# Fitting a nanobody to shikimate kinase

The surface of bacterial shikimate kinase covered by this nanobody is made of helices, loops and a short stretch of strand. Acidic and basic side chains lie among small nonpolar patches, and all three of the binder's loops, CDR1 to CDR3, take part in the interface.

Target sequence: MINISFIGMAACGKSTIGKAVANKIGVSFVDTDLLIEQKHEATLEEIKNKYDYKFVRDEEEKVILGLNSSNRIISTGGSAVYSAKSMEHLKKFSKVIYINTPLEIIMERIDIDQKRGLAVPEGMSIPEIYSEREPMYQKYCETILDGSKTIDQLVDETIKQLHE

Starting nanobody: QVQLQESGGGLVQAGGSLRLSCAASGRTFSLAVMGWFRQAPGKEREFVAAISLSGGSTYDADSVKGRFAISRDNAKNTVYLQMNSLKPEDTAVYYCAADHYWLAPDALYLYDYWGQGTQVTVSS

Structure prediction before any mutation:
Amino acid sequence: MINISFIGMAACGKSTIGKAVANKIGVSFVDTDLLIEQKHEATLEEIKNKYDYKFVRDEEEKVILGLNSSNRIISTGGSAVYSAKSMEHLKKFSKVIYINTPLEIIMERIDIDQKRGLAVPEGMSIPEIYSEREPMYQKYCETILDGSKTIDQLVDETIKQLHE
Amino acid sequence: QVQLQESGGGLVQAGGSLRLSCAASGRTFSLAVMGWFRQAPGKEREFVAAISLSGGSTYDADSVKGRFAISRDNAKNTVYLQMNSLKPEDTAVYYCAADHYWLAPDALYLYDYWGQGTQVTVSS
């Protein structure tokens, strides 16, 4: 039974890498951010603006707690680590991998992608979010991968984790 | 849940120009990238160009740099491929594709949504 959960900052590459791994090994891919957006028929940014950042975190917790062991790769939102319930649930059935991408790369990617709907208090900068979340990602992960590597390298490294 | 419709293909003489269009409909709010791929007779489908739907960054295959330009009209959920200085080697079915992630815009296997394709034929 193959179950991997990726954690990390928005724009760290976890969804792209997770989708690429799932394609290569022939398992399904789930993105919890997309599940939230599909439920609300809106972007995360629109949901946060309509309600607040805490609502987005609550919705993510509900989605994660509904996941089970199903032979798949899971990509979580960057704020998933704020829920201890969610992280402990993922650890029960999956290998939790942190994609640790350098801050400057994160900031460059967020500038390109823009409207990500970060689940944080208004006015919090990306460097502040990074500093706050980094120790939380390290706390919950089983393995850390260097997110500055190429997609192919990270896919190969992820697959190696399954054989250990 | 996303549908893509290409248009603008046809027959054109070498050195000529065409503009392809791709209209996206359905649940387009979560798309991050749209792009063009092409498949010539007897060849594998290959990357042509892509554009980030949020920031507008573009990516072009080396074989079309300087001749093709991808652009977008957000108000219409439409992406365009302007093809100039066309060569017989550009003859192919051109496919519009879209995905939720732009990080690897040239990775064909990562695109979830595909159009039906539009034929471009460049005569000598």

All structures and outcomes here are computed estimates that only experiments could confirm. Numbering runs sequentially along each chain and follows no antibody scheme. Edits are always in the binder, and each mutant is compared with its parent, the best design so far.

## F29P and W102Y

Binder F29 in CDR1 rests against target E37, E41, A42 and T43, while binder W102 in CDR3 lies on target R109 and D113. How do proline and tyrosine fare in their places?

Result: The mutant outperforms in silico and becomes the parent. Binder P29 meets target L34 and Q38, while Y102 only grazes target I112 and D113. Binder R27 switches its salt bridge from target E41 to E46, and binder T28 gains contact with target E37 and E41. Proline's constrained backbone may reseat CDR1, though neither edit is isolated.

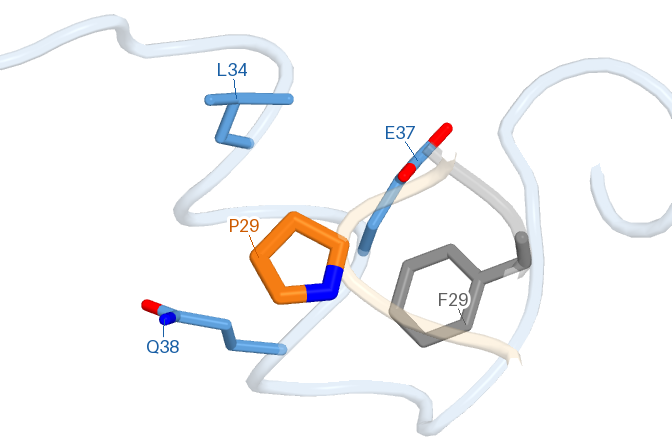
F29P near target L34, E37 and Q38, with the old binder laid onto the new pose, the old side chain gray, the new one orange and target residues blue. Each close-up shows one of several predicted models, with close polar atoms joined by dashes; the text follows the consensus of the predictions, so the two can differ.

## G55E and Y101D

Binder G55 shares a backbone hydrogen bond with target D113. Binder Y101 nestles against target S15, K19 and F29 and hydrogen-bonds to target D31. What happens when both become acidic?

Result: The calculation strongly disfavors the pair, and the parent stays. No reliable pose emerges. Each new carboxylate would sit near a target aspartate, so repulsion is plausible, as is the loss of aromatic packing.

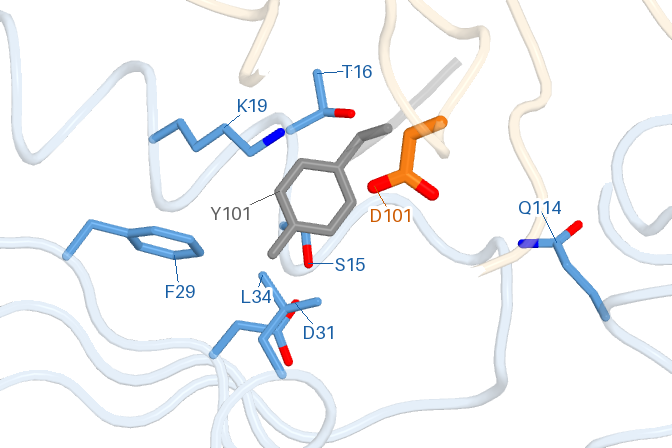
Y101D among target S15, K19, F29 and D31.

## G55D and L110A

Binder L110 covers target K19 and A20 and bonds to K19 through its backbone. What if it shrinks to alanine while binder G55, beside target D113, becomes aspartate?

Result: This mutant underperforms badly in silico and is dropped. Its placement is uncertain. Alanine could keep the backbone bond, so lost leucine packing or an acid facing target D113 seems a likelier cause.

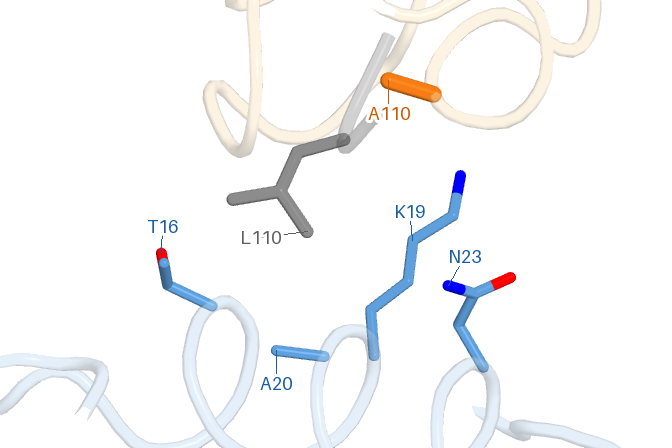
L110A beside target T16, K19, A20 and N23.

## A104F

Binder A104 just brushes target I151. What does a large aromatic ring do here?

Result: The calculation has no clear preference, so alanine stays. F104 contacts target T16 and I151, but neighboring binder L103 loses its own contact with I151. The ring may simply trade one patch of packing for another.

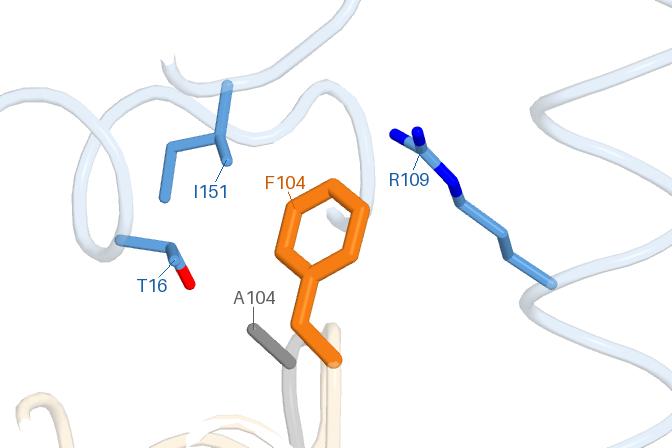
A104F with target T16, R109 and I151.

## R27I

Binder R27 forms a salt bridge with target E46. How does nonpolar isoleucine compare?

Result: R27I is heavily disfavored by the calculation, and arginine is kept. The mutant has no dependable pose. This lone edit shows that the position matters, probably because isoleucine offers neither the reach nor the charge to pair with glutamate.

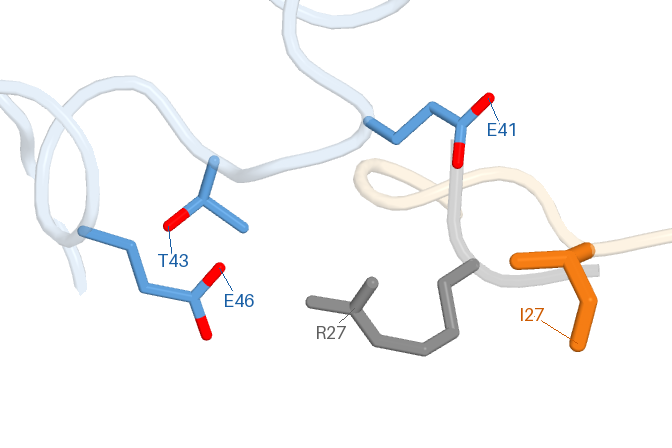
R27I near target E41, T43 and E46.

## R27V and D112E

Binder R27 pairs with target E46, and binder D112 with target K19. What follows from valine at the first position and a longer acid at the second?

Result: The mutant underperforms in silico and is set aside. E112 preserves the bridge to target K19, but V27 makes no lasting contact and its CDR1 neighbors lose some packing. The missing positive charge is again suspect, although the contacts do not settle why the penalty is milder than with isoleucine.

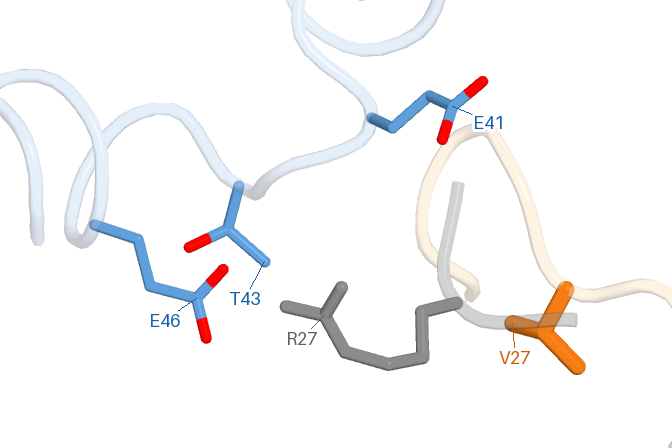
R27V near target E41, T43 and E46.

## S52I and S54R

In CDR2, binder S52 skims target I112 and D113, and binder S54 hydrogen-bonds to the backbone of D113. How do two bulkier residues fare?

Result: The calculation favors the mutant, and both edits carry forward. R54 forms a salt bridge with target D113, despite the like charge of target K115 nearby, while I52 remains marginal. Binder Y102 gains a hydrogen bond to the backbone of target R109. The new charge pair is a plausible explanation, but the edits are not separated.

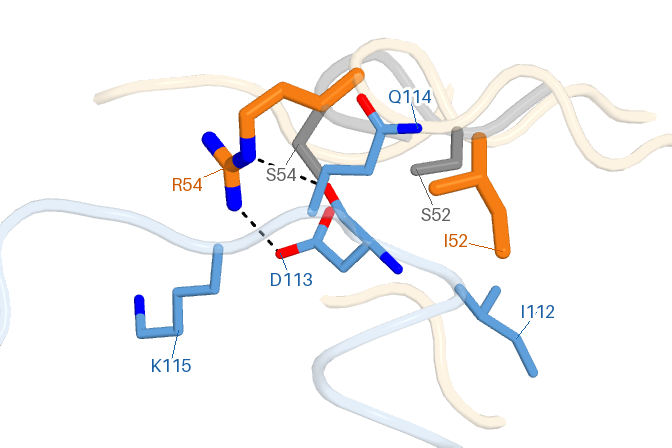
S54R and S52I beside target I112, D113, Q114 and K115.

## P29N and Y101N

Binder P29 sits on target L34 and Q38, and binder Y101 occupies the site around target K19 and D31. What does asparagine do at both positions?

Result: In silico, the mutant underperforms by a wide margin, leaving the parent in place. It cannot be positioned with confidence. Losing proline's rigidity, tyrosine's broad ring or both could account for this.

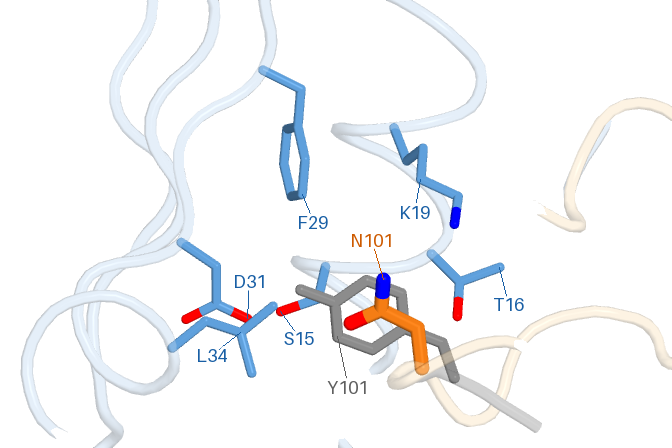
Y101N, laid onto the earlier design's pose, among target S15, K19, F29 and D31.

## G55R and D99Y

Binder G55 now lightly touches target I112, D113 and Q114, while binder D99 forms a salt bridge with target K19. What comes of enlarging both?

Result: The pair is disfavored by the calculation and discarded. Y99 holds no steady contact, and R55 only grazes target D111. Binder R54 swaps its bridge from target D113 to E45, and binder Y101 loses contact with target K19. Disruption at either site could be responsible.

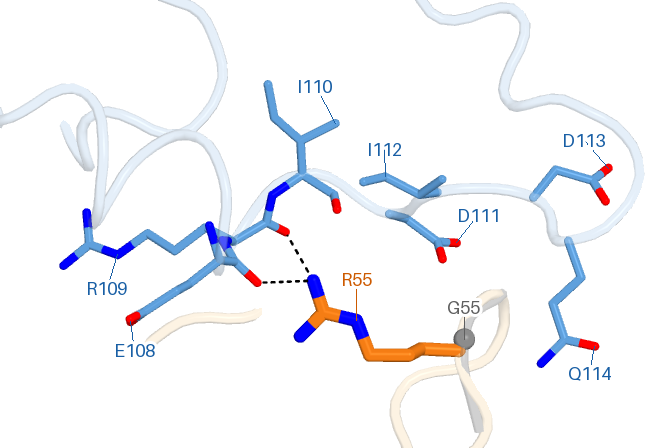
G55R along the target stretch from E108 to Q114.

## S30R and R54V

Binder S30 hydrogen-bonds to target E37 through both backbone and side chain, and binder R54 pairs with target D113. What if arginine appears at position 30 and leaves position 54?

Result: The parent remains, as this mutant greatly underperforms in silico. R30 takes over the bridge to target D113, but loses the side-chain bond to target E37 and approaches positively charged target R116. V54 merely leans on target D113 and Q114. A salt bridge supplied from another loop apparently cannot make up for these changes.

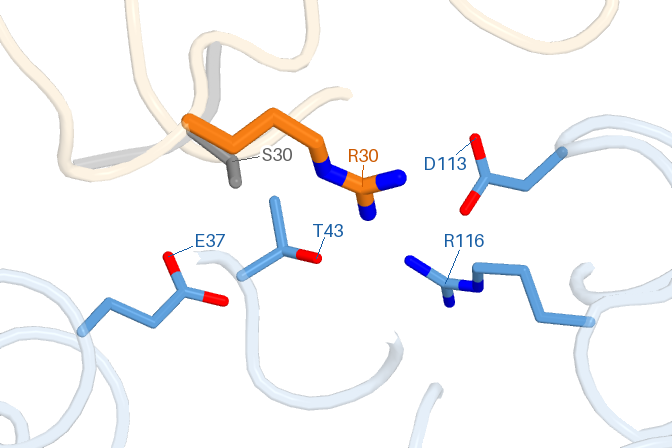
S30R with target E37, T43, D113 and R116.

## T28I and Y102K

Binder T28 lies against target E41 and A42. Binder Y102 touches target D113 and bonds to the backbone of target R109. How do isoleucine and lysine compare?

Result: They are sharply disfavored by the calculation and are not kept. No trustworthy pose is found. Lysine would remove a ring and bring positive charge near target R109, though T28I may also contribute.

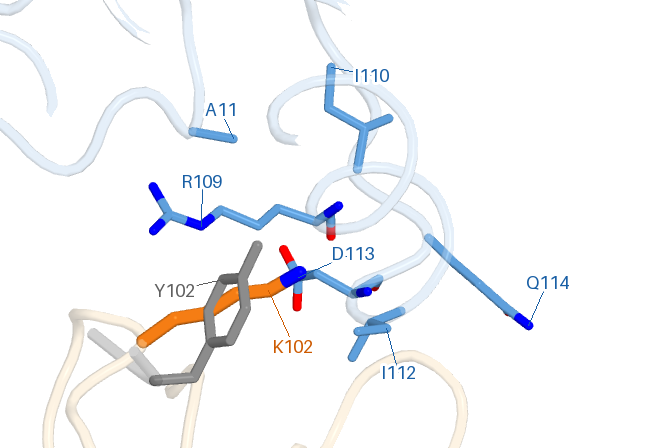
Y102K, laid onto the earlier design's pose, near target R109, I112 and D113.

## P29R

Binder P29 contacts target L34 and Q38, close to several target glutamates. What does arginine do there?

Result: P29R underperforms in silico, so proline stays. R29 bridges to target E46, while binder R27 loses that same bridge. Binder T28 also loses target A42, and binder S30 loses its backbone bond to target E37. The added arginine seems to displace an existing partner and unsettle the loop.

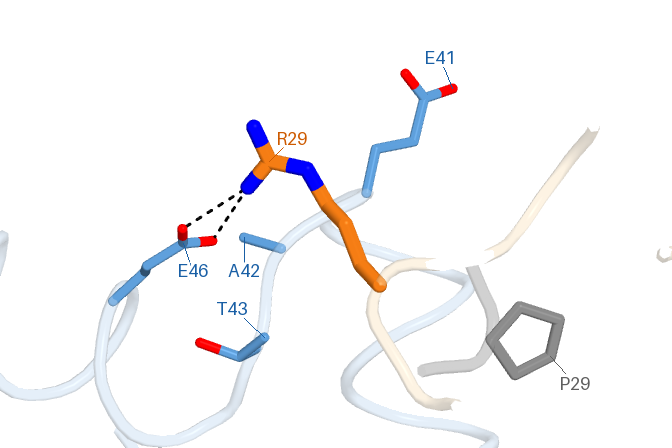
P29R near target E41, A42, T43 and E46, with the old binder laid onto the new pose.

## Y102W

Binder Y102 hydrogen-bonds to the backbone of target R109 and rests on target D113. What happens when the original tryptophan returns?

Result: The edit is favored by the calculation and joins the parent. W102 spreads across target R109, I112 and D113, suggesting that broad packing is worth more here than tyrosine's hydrogen bond. It also hints that F29P drove the first mutant's gain, although CDR2 has changed since.

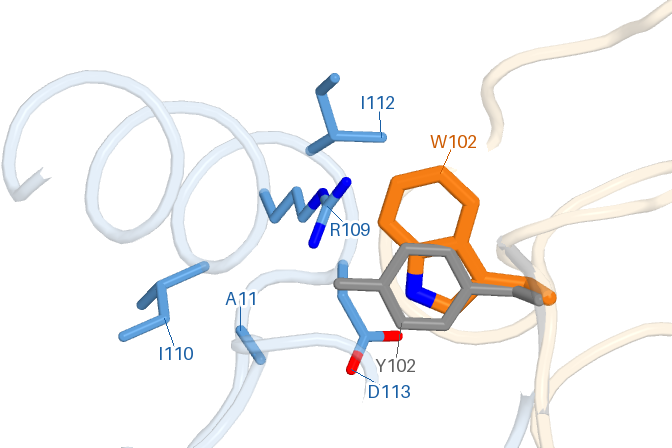
Y102W against target R109, I112 and D113.

## R54S and Y101I

Binder R54 bridges to target D113, while binder Y101 fits against target S15, K19, F29 and D31. How does the design respond to serine and isoleucine?

Result: It underperforms severely in silico, and neither edit is retained. The pose is unresolved. Earlier parents adopt a pose with serine at 54, so suspicion falls mainly on isoleucine, which lacks tyrosine's flat ring and hydroxyl.

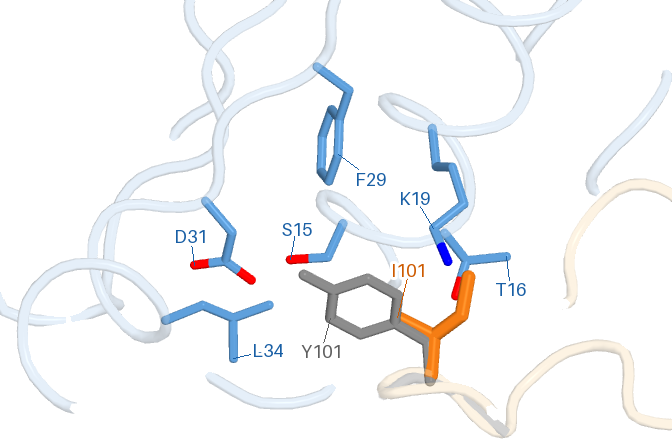
Y101I, laid onto the earlier design's pose, among target S15, K19, F29 and D31.

## R54S and A107M

Binder A107 has no stable target contact. What if it becomes methionine while binder R54, the partner of target D113, becomes serine?

Result: The calculation disfavors this combination, and the parent stands. M107 reaches target I151 and S54 hydrogen-bonds to target D113, but the salt bridge is gone and binder L110 no longer packs against target K19. The gains appear not to repay the losses.

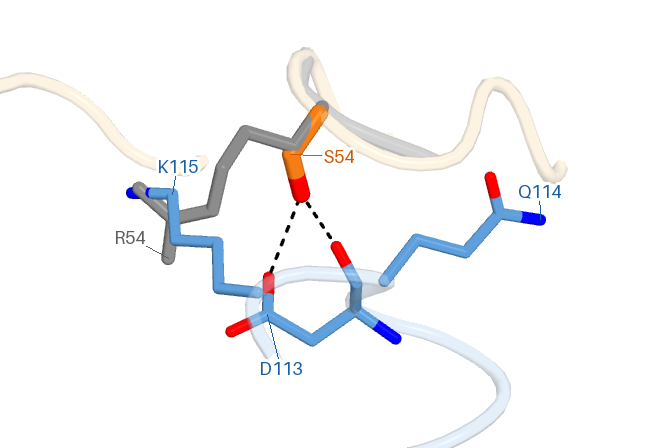
R54S beside target D113, Q114 and K115.

## R27K and Y109H

Binder R27 pairs with target E46, and binder Y109 lies on target A20. How do lysine and histidine compare?

Result: Mutant and parent perform about equally in silico, and the parent is kept. K27 maintains the bridge to target E46, while H109 makes a backbone hydrogen bond to target N23. Given the isoleucine and valine mutants, position 27 seems to need a long, positive side chain, with either base serving.

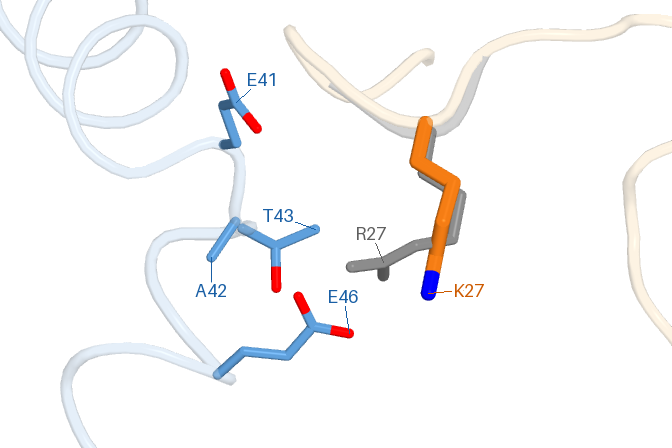
R27K near target E41, A42, T43 and E46.

## T28K and Y101V

Binder T28 touches target E41 and A42, and binder Y101 packs beside target K19 while bonding to target D31. What do lysine and valine bring?

Result: The mutant is strongly disfavored by the calculation and left behind. It yields no convincing pose. Valine probably cannot fill tyrosine's space or replace its hydrogen bond, though a cost from T28K cannot be excluded.

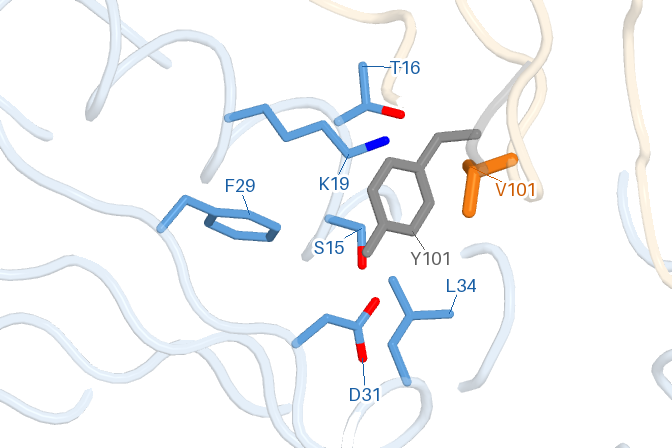
Y101V, laid onto the earlier design's pose, among target S15, K19, F29 and D31.

## L110M

Binder L110 covers target K19 and A20, with a backbone bond to K19. What changes with the more flexible methionine?

Result: The calculation is essentially indifferent, and leucine stays. M110 keeps those contacts and also reaches target T16. Either nonpolar side chain seems adequate to cover this part of the helix.

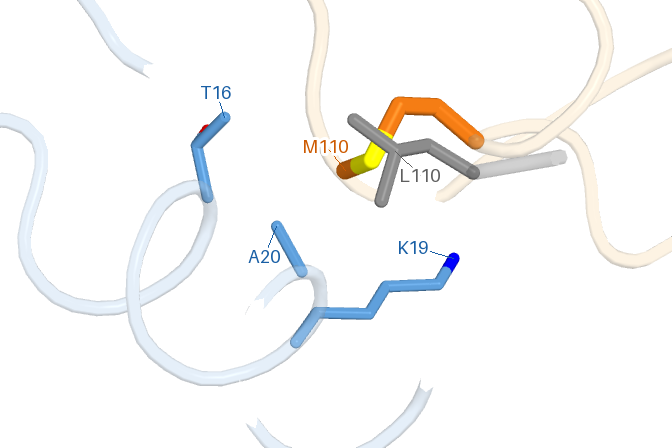
L110M beside target T16, K19 and A20.

## What this target wants from a binder

The best design overall is the parent produced by Y102W. It differs from the start by F29P, S52I and S54R, outperforms it by a large margin in silico, and has a confidently predicted interface.

Final nanobody: QVQLQESGGGLVQAGGSLRLSCAASGRTPSLAVMGWFRQAPGKEREFVAAIILRGGSTYDADSVKGRFAISRDNAKNTVYLQMNSLKPEDTAVYYCAADHYWLAPDALYLYDYWGQGTQVTVSS

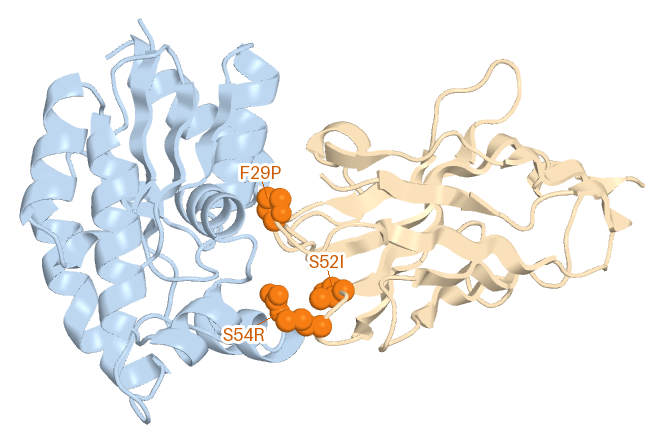
The whole final complex, with the target pale blue, the binder pale orange and the side chains that differ from the start as orange spheres.

In CDR3, the predictions favor tyrosine at 101, packed against target S15, K19 and F29 and bonded to target D31, and tryptophan at 102, spanning target R109, I112 and D113. Every mutant lacking Y101 is strongly disfavored, although each carries a second edit. Around these rings, the binder acids D99 and D112 pair with target K19, while nonpolar binder L103 and L110 cover target T16 and A20. Methionine serves about as well at 110.

In the other loops, the predictions favor long, positive side chains facing target acids: binder position 27 toward target E46, and 54 toward target D113. The preferred CDR1 also keeps P29 on target L34 and S30 bonded to target E37.

The calculations argue against a nonpolar residue at binder position 27, a competing arginine at 29 and smaller residues at 101 or 102. On the weaker evidence of paired edits, they also discourage replacing binder G55 or D99. Extra nonpolar contact near target T16 and I151 brings no evident predicted gain.